# Mutating a nanobody against the phosphocarrier protein HPr

The target is the phosphocarrier protein HPr from Leptotrichiaceae.

Target sequence: MSKTVTIINETGIHTRPGSVIVKKAKEFKEDGTQIMLSYNGKEAKADSLVKILSLGIKKDAEVIVSAEGPSAEKAIEEMAELLSTLVD

Starting nanobody (VHH), numbered sequentially rather than by an antibody scheme: QVQLVESGGGLVQPGGSLRLSCAASGFPLDSENVDEVGWFRQAPGQGLEAVAAINAGDGDIYYADSVKGRFTISRDNSKNTLYLQMNSLRAEDTAVYYCAAFIIDYGRGGEFLPYWGQGTLVTVSS

Here is the predicted structure of the unmutated complex.
Amino acid sequence: MSKTVTIINETGIHTRPGSVIVKKAKEFKEDGTQIMLSYNGKEAKADSLVKILSLGIKKDAEVIVSAEGPSAEKAIEEMAELLSTLVD
Amino acid sequence: QVQLVESGGGLVQPGGSLRLSCAASGFPLDSENVDEVGWFRQAPGQGLEAVAAINAGDGDIYYADSVKGRFTISRDNSKNTLYLQMNSLRAEDTAVYYCAAFIIDYGRGGEFLPYWGQGTLVTVSS
């Protein structure tokens, strides 16, 4: 199960927007739900800031959100909404 | 007060080695509040690049593709110190290297906070 979003933030995903993503992912991790972000054939756990930054996500990037676990469907929806509206 | 202090940078010839140290104070590196610790670098005129990191929760280790097989991250919890062993150095490894810790601060409503050291310069040149 997955959803694709386009990043609108002018500076892409760097430390500050990355930290917001990690915080959301950790909320779902409490019940065992794991969120993954994919970009350009690379995948990262959304609860790791370092791995998110390593994806090199820039403005207009198309990022795939996927998840597994008890709340996977809700996690994909909430993370996709976060990513689609995220600005500095 | 959280503090990270890097050391071990310097001038080295291509093919050489350096070992960077990051002494942490104000928090234990193995504390439950520490989410990730790692090394970043910034070359002249470039953005910040993640080099290597340890996820404290699952022990997973990340390396940038450009350093895999050459760099090794480690930590010594008894000395509260993070290390980066850099072997087979290349000119493109020239950068200021920063130690970082990503900490959940429960005293601030559970904020996820990045802490950075001041950096140590590594120059790889003939």

Every structure here, and every verdict on whether a mutation strengthens, weakens or preserves binding, is computed rather than measured.

## 1. G57D + F112W

In the starting nanobody, the first template, G57 in CDR2 has no stable contact, while F112 in CDR3 rests against the target's S19, V22 and K26. Making G57D + F112W is expected to enhance affinity, and this mutant becomes the template.

D57 forms a salt bridge with target K29, despite lying near the like-charged target D47. W112 additionally reaches target K23 and L49, and the binder shifts, lifting its P114 off target T15. The new charge pair, the broader ring or both could explain the gain.

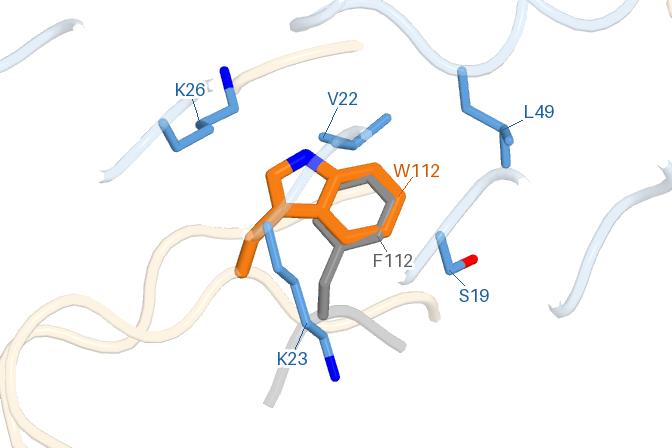
F112W, with the old side chain gray, the new one orange and target S19, V22, K23, K26 and L49 blue. Only one of the repeated predictions is pictured each time, with dashes for its possible hydrogen bonds; some don't hold up in repeat predictions, and the text doesn't count them.

## 2. E36N + D57E

The binder's E36, in CDR1, hydrogen-bonds to target S48 and touches V50, and its D57 pairs with target K29. E36N + D57E scores far below the template, and the complex cannot be modelled reliably. Asparagine is shorter than glutamate and uncharged, so it may fail to hold S48, but D57E could share the blame.

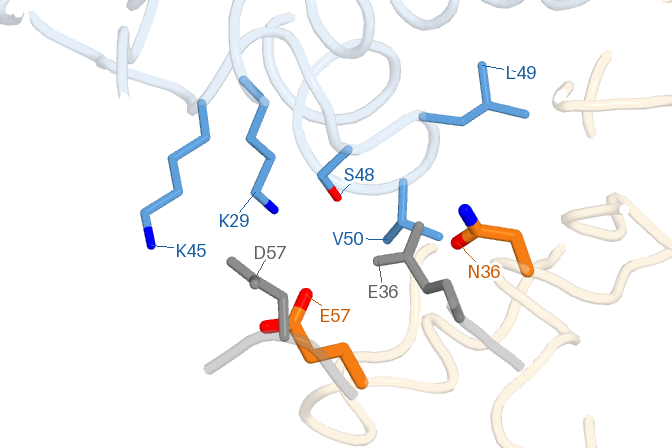
E36N + D57E with target K29, K45, S48, L49 and V50.

## 3. D57S + W112L

This pair removes the binder charge facing target K29 and the ring covering target S19, V22, K23, K26 and L49. Predicted binding is essentially unchanged, and the template stays.

S57 only grazes K29, and L112 keeps V22 and L49. In the shifted pose, binder F102 gains target V50 and the backbone of binder G109 hydrogen-bonds to target K23, which may offset the losses.

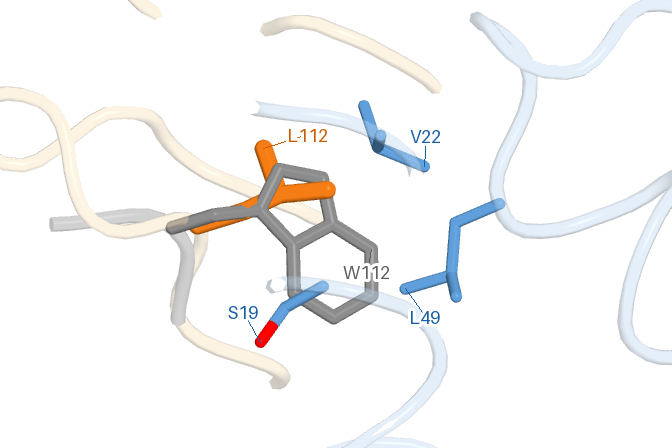
W112L near target S19, V22 and L49, with the old binder superimposed on the new pose.

## 4. D35N

D35, in CDR1, forms a salt bridge with target K26, and D35N keeps its shape while removing its charge. The mutation is predicted to be harmful.

N35 merely brushes target V22, K26, D47 and L49. The binder moves, pairing its D57 with K26 and its G109 backbone with target K23, without making up the difference. This single change suggests that the charge at 35 matters.

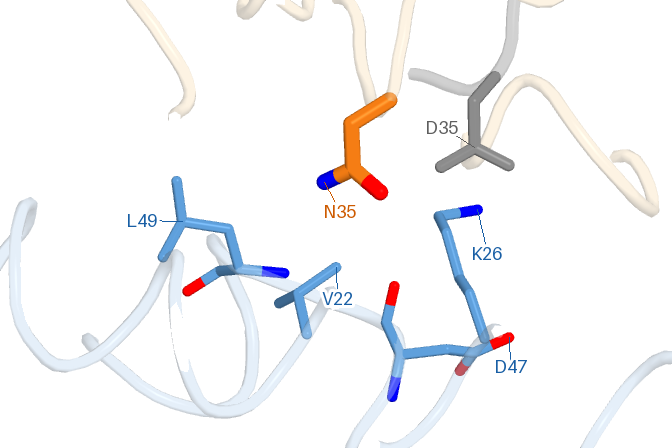
D35N among target V22, K26, D47 and L49.

## 5. A53Y + F102Y

A53 in CDR2 sits against target V50, and F102 in CDR3 against target L49. With tyrosine at both positions, the mutant comes out far behind in the prediction and has no dependable placement. A large ring may not fit where alanine did, or a hydroxyl may be unwelcome beside L49.

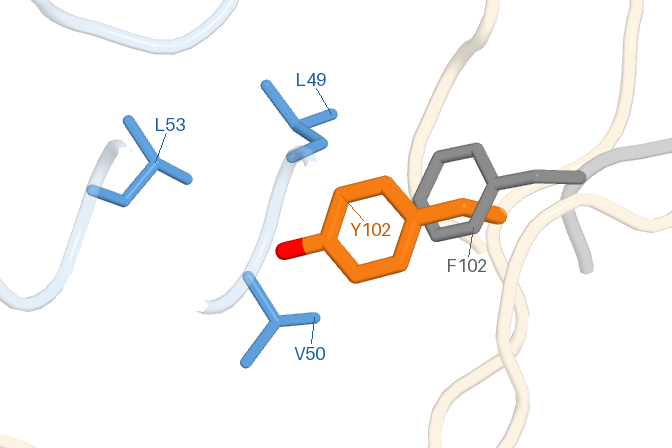
F102Y beside target L49, V50 and L53.

## 6. E36I

E36I replaces the binder glutamate that bonds to target S48 and touches V50 with a branched hydrocarbon. Predicted binding is reduced, and the binder's position becomes uncertain. Isoleucine might suit a neighbouring valine, but its side chain cannot accept a hydrogen bond, which is the likely cost.

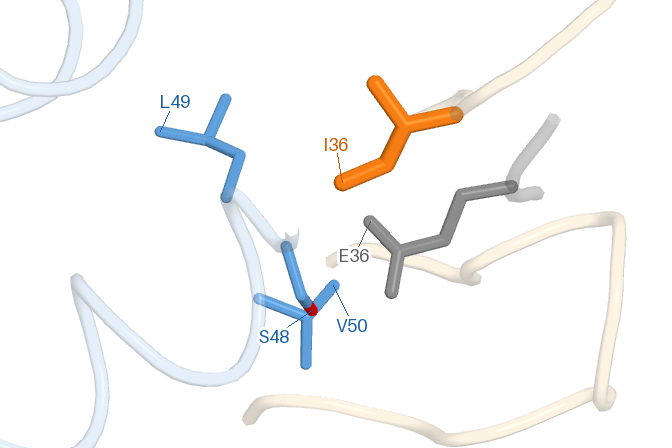
E36I facing target S48, L49 and V50.

## 7. E111L

E111, in CDR3, makes a salt bridge with target K23, and E111L substitutes an uncharged, nonpolar side chain. The mutant scores above the template and replaces it, so G57D + E111L + F112W are carried forward.

L111 has no persistent target contact in this model, so its contacts do not explain the gain. Exposed salt bridges often contribute little, because water already stabilizes both charges.

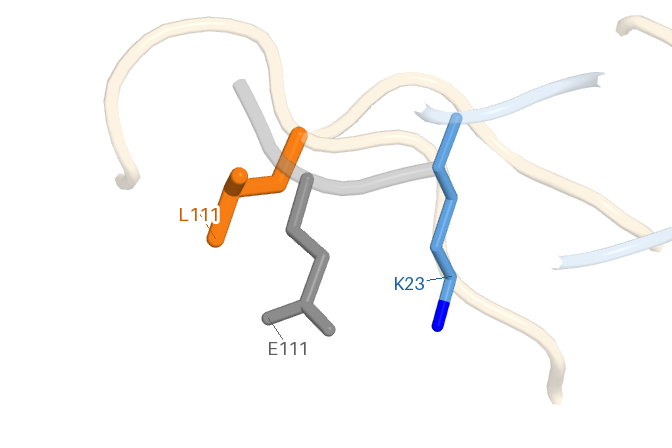
E111L and target K23.

## 8. N55L + I61T

In CDR2, N55 hydrogen-bonds to target S48 and lies against V50, which binder I61 only skims. N55L + I61T is expected to reduce affinity.

L55 touches S48 without the hydrogen bond, and T61 grazes target K51. As the pose changes, binder F40 and A53 gain target V50 and binder D57 pairs with target K26, but binder D58 loses its salt bridge to target K51. The lost polar contacts may outweigh the gains.

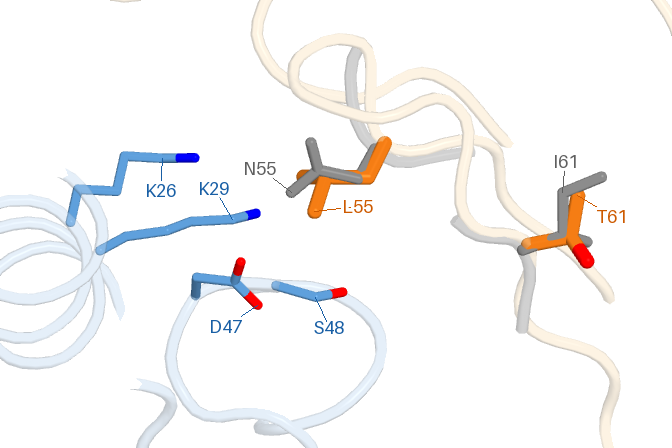
N55L + I61T near target K26, K29, D47 and S48, with the old binder superimposed on the new pose.

## 9. D35E + Y62K

Binder D35 pairs with target K26, while Y62 in CDR2 spreads over target V50, L53 and S54. With D35E + Y62K, predicted binding is sharply reduced and no trustworthy pose emerges. Lysine is probably a poor replacement for a ring on this largely nonpolar patch, although the longer acid at 35 might also misalign its salt bridge.

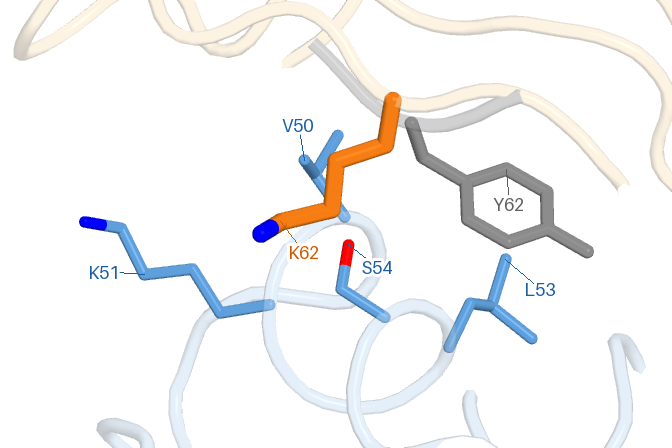
Y62K by target V50, K51, L53 and S54, with the mutant superimposed on the template's pose.

## 10. A53I + W112F

Binder A53 lightly touches target V50, and binder W112 covers target S19, V22, K23, K26 and L49. A53I + W112F scores far below the template, with no reliable arrangement of the two proteins. Phenylalanine at 112 was compatible with the starting interface, so crowding at 53 is a reasonable suspect, though shrinking the ring may contribute.

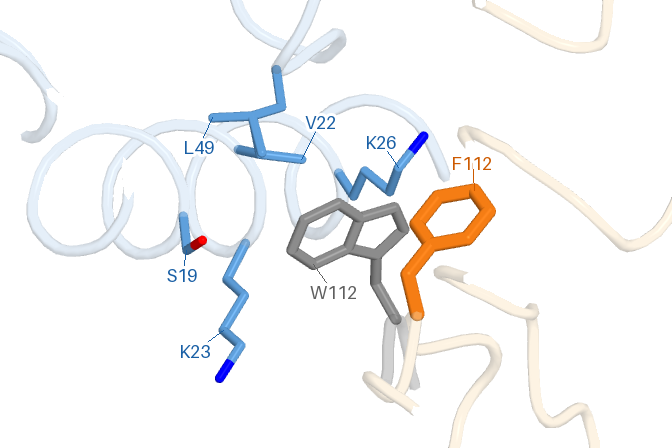
W112F by target S19, V22, K23, K26 and L49, with the mutant superimposed on the template's pose.

## 11. E36Y

In this template, binder E36 nestles against target S48, L49 and V50, hydrogen-bonding to the serine and to the backbone of the other two. E36Y is predicted to be very harmful and leaves the pose unresolved. L49 and V50 begin a helix, where exposed backbone NH groups favor a carboxylate. A bulky, neutral tyrosine probably cannot cap them in the same way.

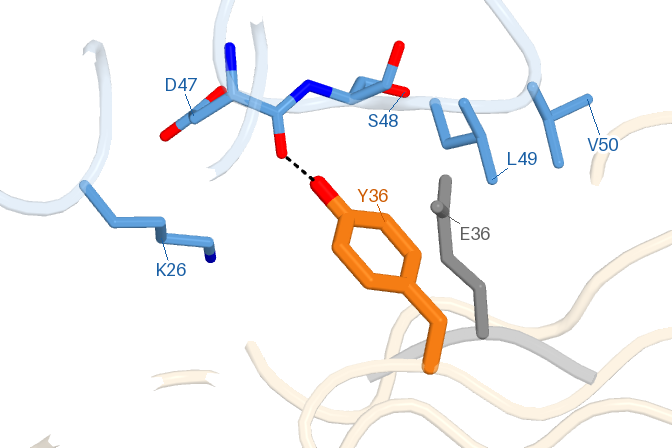
E36Y with target K26, D47, S48, L49 and V50.

## 12. D35K + W112M

These mutations reverse the binder charge paired with target K26 and put a flexible chain in place of the ring on target S19, V22, K23, K26 and L49. The mutant comes out far behind in the prediction.

K35 finds no lasting partner, while M112 keeps V22 and L49 and makes a backbone hydrogen bond to S19. The binder shifts, and its N55 lets go of target S48 and V50. Replacing attraction to K26 with repulsion is a plausible cause, consistent with D35N.

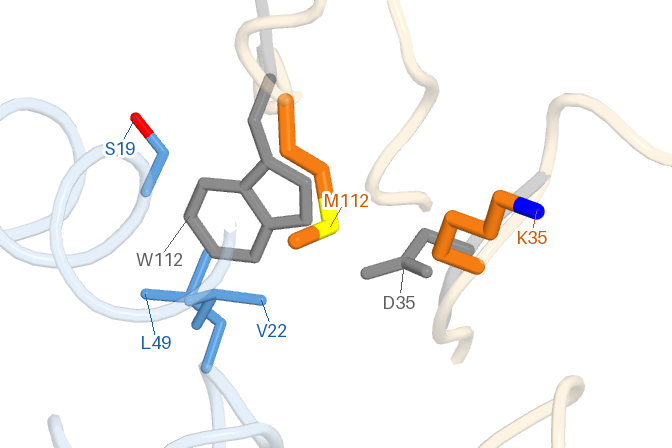
D35K + W112M with target S19, V22 and L49, the old binder superimposed on the new pose.

## 13. I54W + I61V

I54 and I61, both in CDR2, make only glancing contact with target V50. Enlarging the first to tryptophan and trimming the second to valine is expected to reduce affinity.

Neither new side chain holds a target contact, so the effect is probably indirect. The pose moves, and although binder D57 regains target K29, binder E36, F40 and N55 lose their packing against target L49, T15 and V50, respectively.

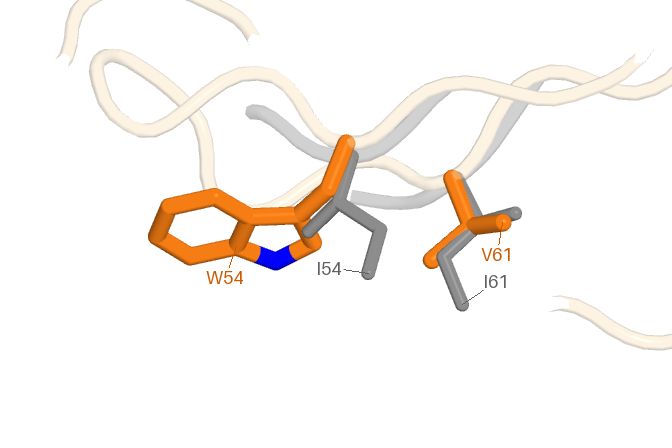
I54W + I61V, with the old binder superimposed on the new pose and no target residue near enough to draw.

## 14. D58L + F102Y

D58 in CDR2 forms a salt bridge with target K51, and binder F102 leans on target L49. For D58L + F102Y, predicted binding is greatly reduced.

L58 has no regular contact, while Y102 still meets L49. The lost salt bridge is the visible change, but both mutants containing F102Y fare badly, so the added hydroxyl may also be costly.

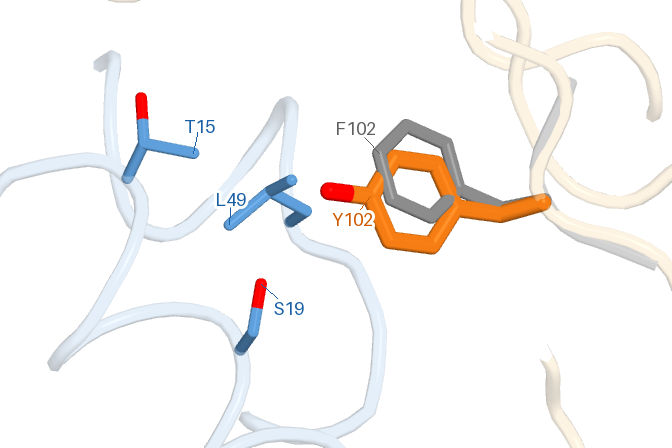
F102Y with target T15, S19 and L49.

## 15. N55K + W112L

Binder N55 bonds to target S48 and touches V50, while binder W112 spans target S19, V22, K23, K26 and L49. N55K + W112L comes out ahead in the prediction and becomes the template, retaining D57 and L111.

K55 lies along target D47 and S48 and hydrogen-bonds to the D47 backbone, although the target's positive K26 and K29 are close. L112 keeps V22 and L49. The binder resettles, moving framework residue F40 from target T15 onto V50 and L53 and bringing its A53 against V50, while its D58 gives up target K51. Since W112L was part of a neutral pair earlier, K55 may drive the gain, but neither mutation is tested alone.

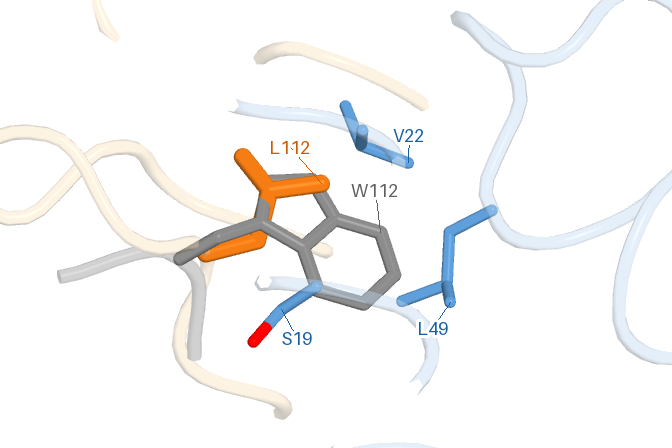
W112L against target S19, V22 and L49, with the old binder superimposed on the new pose.

## 16. K55M + F102T

Binder K55 now engages target D47 and S48, and binder F102 covers target L49 and V50. K55M + F102T is expected to reduce affinity severely, and the model cannot place the binder with confidence. Methionine lacks lysine's hydrogen-bonding amine and threonine offers much less nonpolar surface than phenylalanine, so either loss could be responsible.

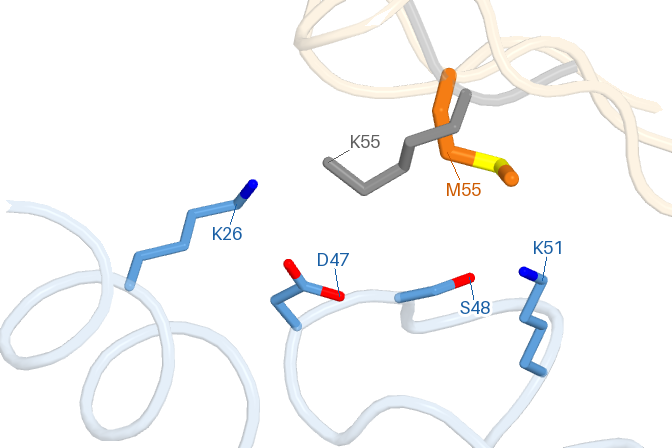
K55M among target K26, D47, S48 and K51.

## 17. E36M + D58E

Binder E36 bonds to target S48 and the backbone of L49 and V50, whereas binder D58 just brushes target K45. E36M + D58E scores far below the template and yields no credible pose. Methionine has roughly glutamate's reach without its carboxylate, which makes it a likelier cause than the conservative change at 58.

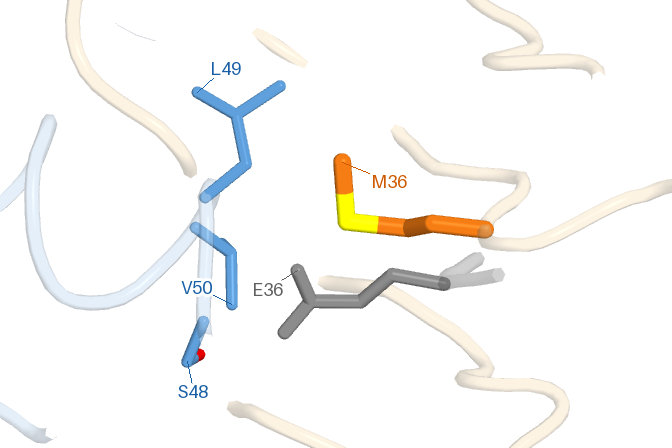
E36M beside target S48, L49 and V50.

## 18. D35I + D58Y

This mutant replaces two binder acids: D35, paired with target K26, and D58, in faint contact with target K45. The combination is predicted to be very harmful, and the binding geometry is uncertain. Losing the K26 salt bridge would fit the result for D35N, although the bulk of Y58 may add to the damage.

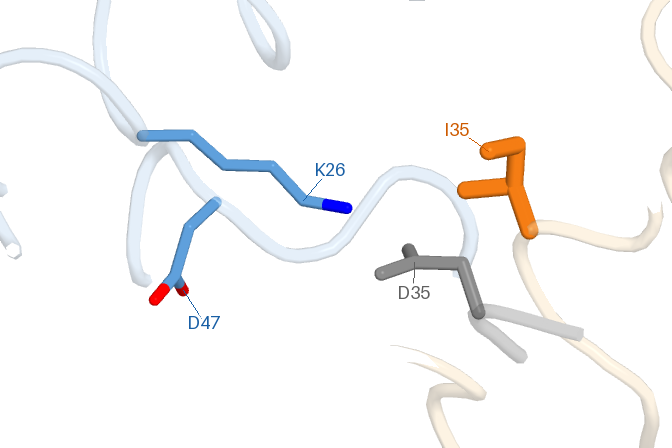
D35I near target K26 and D47.

## 19. E36F + K55H

Here rings replace binder E36, which holds target S48, L49 and V50, and binder K55, which bonds to the backbone of target D47. The mutant comes out far behind in the prediction, and the template stays.

F36 touches L49 and V50 but makes no hydrogen bonds to them, and H55 bonds to S48. Binder F40 and Y62 lose target V50 and K51, respectively, while binder F102 gains target T15. Nonpolar contact at 36 apparently cannot replace the bonds to the target's backbone, though the change at 55 may also count.

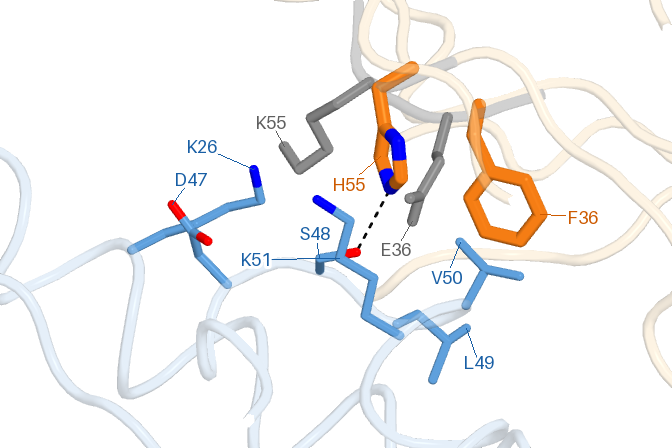
E36F + K55H with target K26, D47, S48, L49, V50 and K51.

## What the target wants from a binder

The best design is mutant 15, which carries N55K + G57D + E111L + F112L relative to the starting nanobody. It scores far above the start, and its interface is predicted with confidence.

Its sequence is: QVQLVESGGGLVQPGGSLRLSCAASGFPLDSENVDEVGWFRQAPGQGLEAVAAIKADDGDIYYADSVKGRFTISRDNSKNTLYLQMNSLRAEDTAVYYCAAFIIDYGRGGLLLPYWGQGTLVTVSS

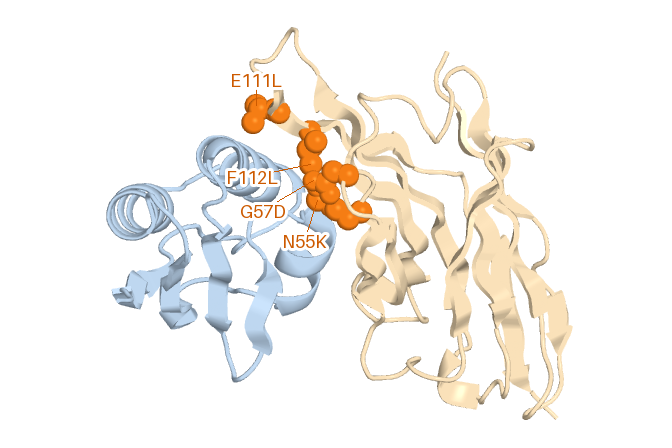
The whole final complex, with the target pale blue, the binder pale orange and side chains that differ from the start as orange spheres.

The predictions favor two acidic anchors in CDR1: E36, bonding to target S48 and the backbone of L49 and V50, and D35, pairing with target K26. Every mutant that alters either falls behind, including single mutations at each.

They also favor nonpolar cover for target L49, V50 and L53, supplied by the binder's aromatic F40, Y62 and F102 and its small A53. In CDR3, leucines suffice. In the final model L111 lies against target S19, V20 and K23, and binder L112 against target V22 and L49, with binder P114 on target T15. In CDR2 the favored design uses charged side chains: K55 reaches the backbone of target D47, binder D57 pairs with target K29, and binder D60 with target K45 and K51.

The predictions argue against removing either CDR1 carboxylate. Less firmly, because the evidence comes from paired mutations, they disfavor extra bulk at binder positions 53 and 54, a nonpolar residue at 55, lysine at 62 and a hydroxyl-bearing residue at 102. They do not reward every salt bridge: the one from binder position 35 to target K26 appears worth keeping, while the one from 111 to target K23 is dispensable.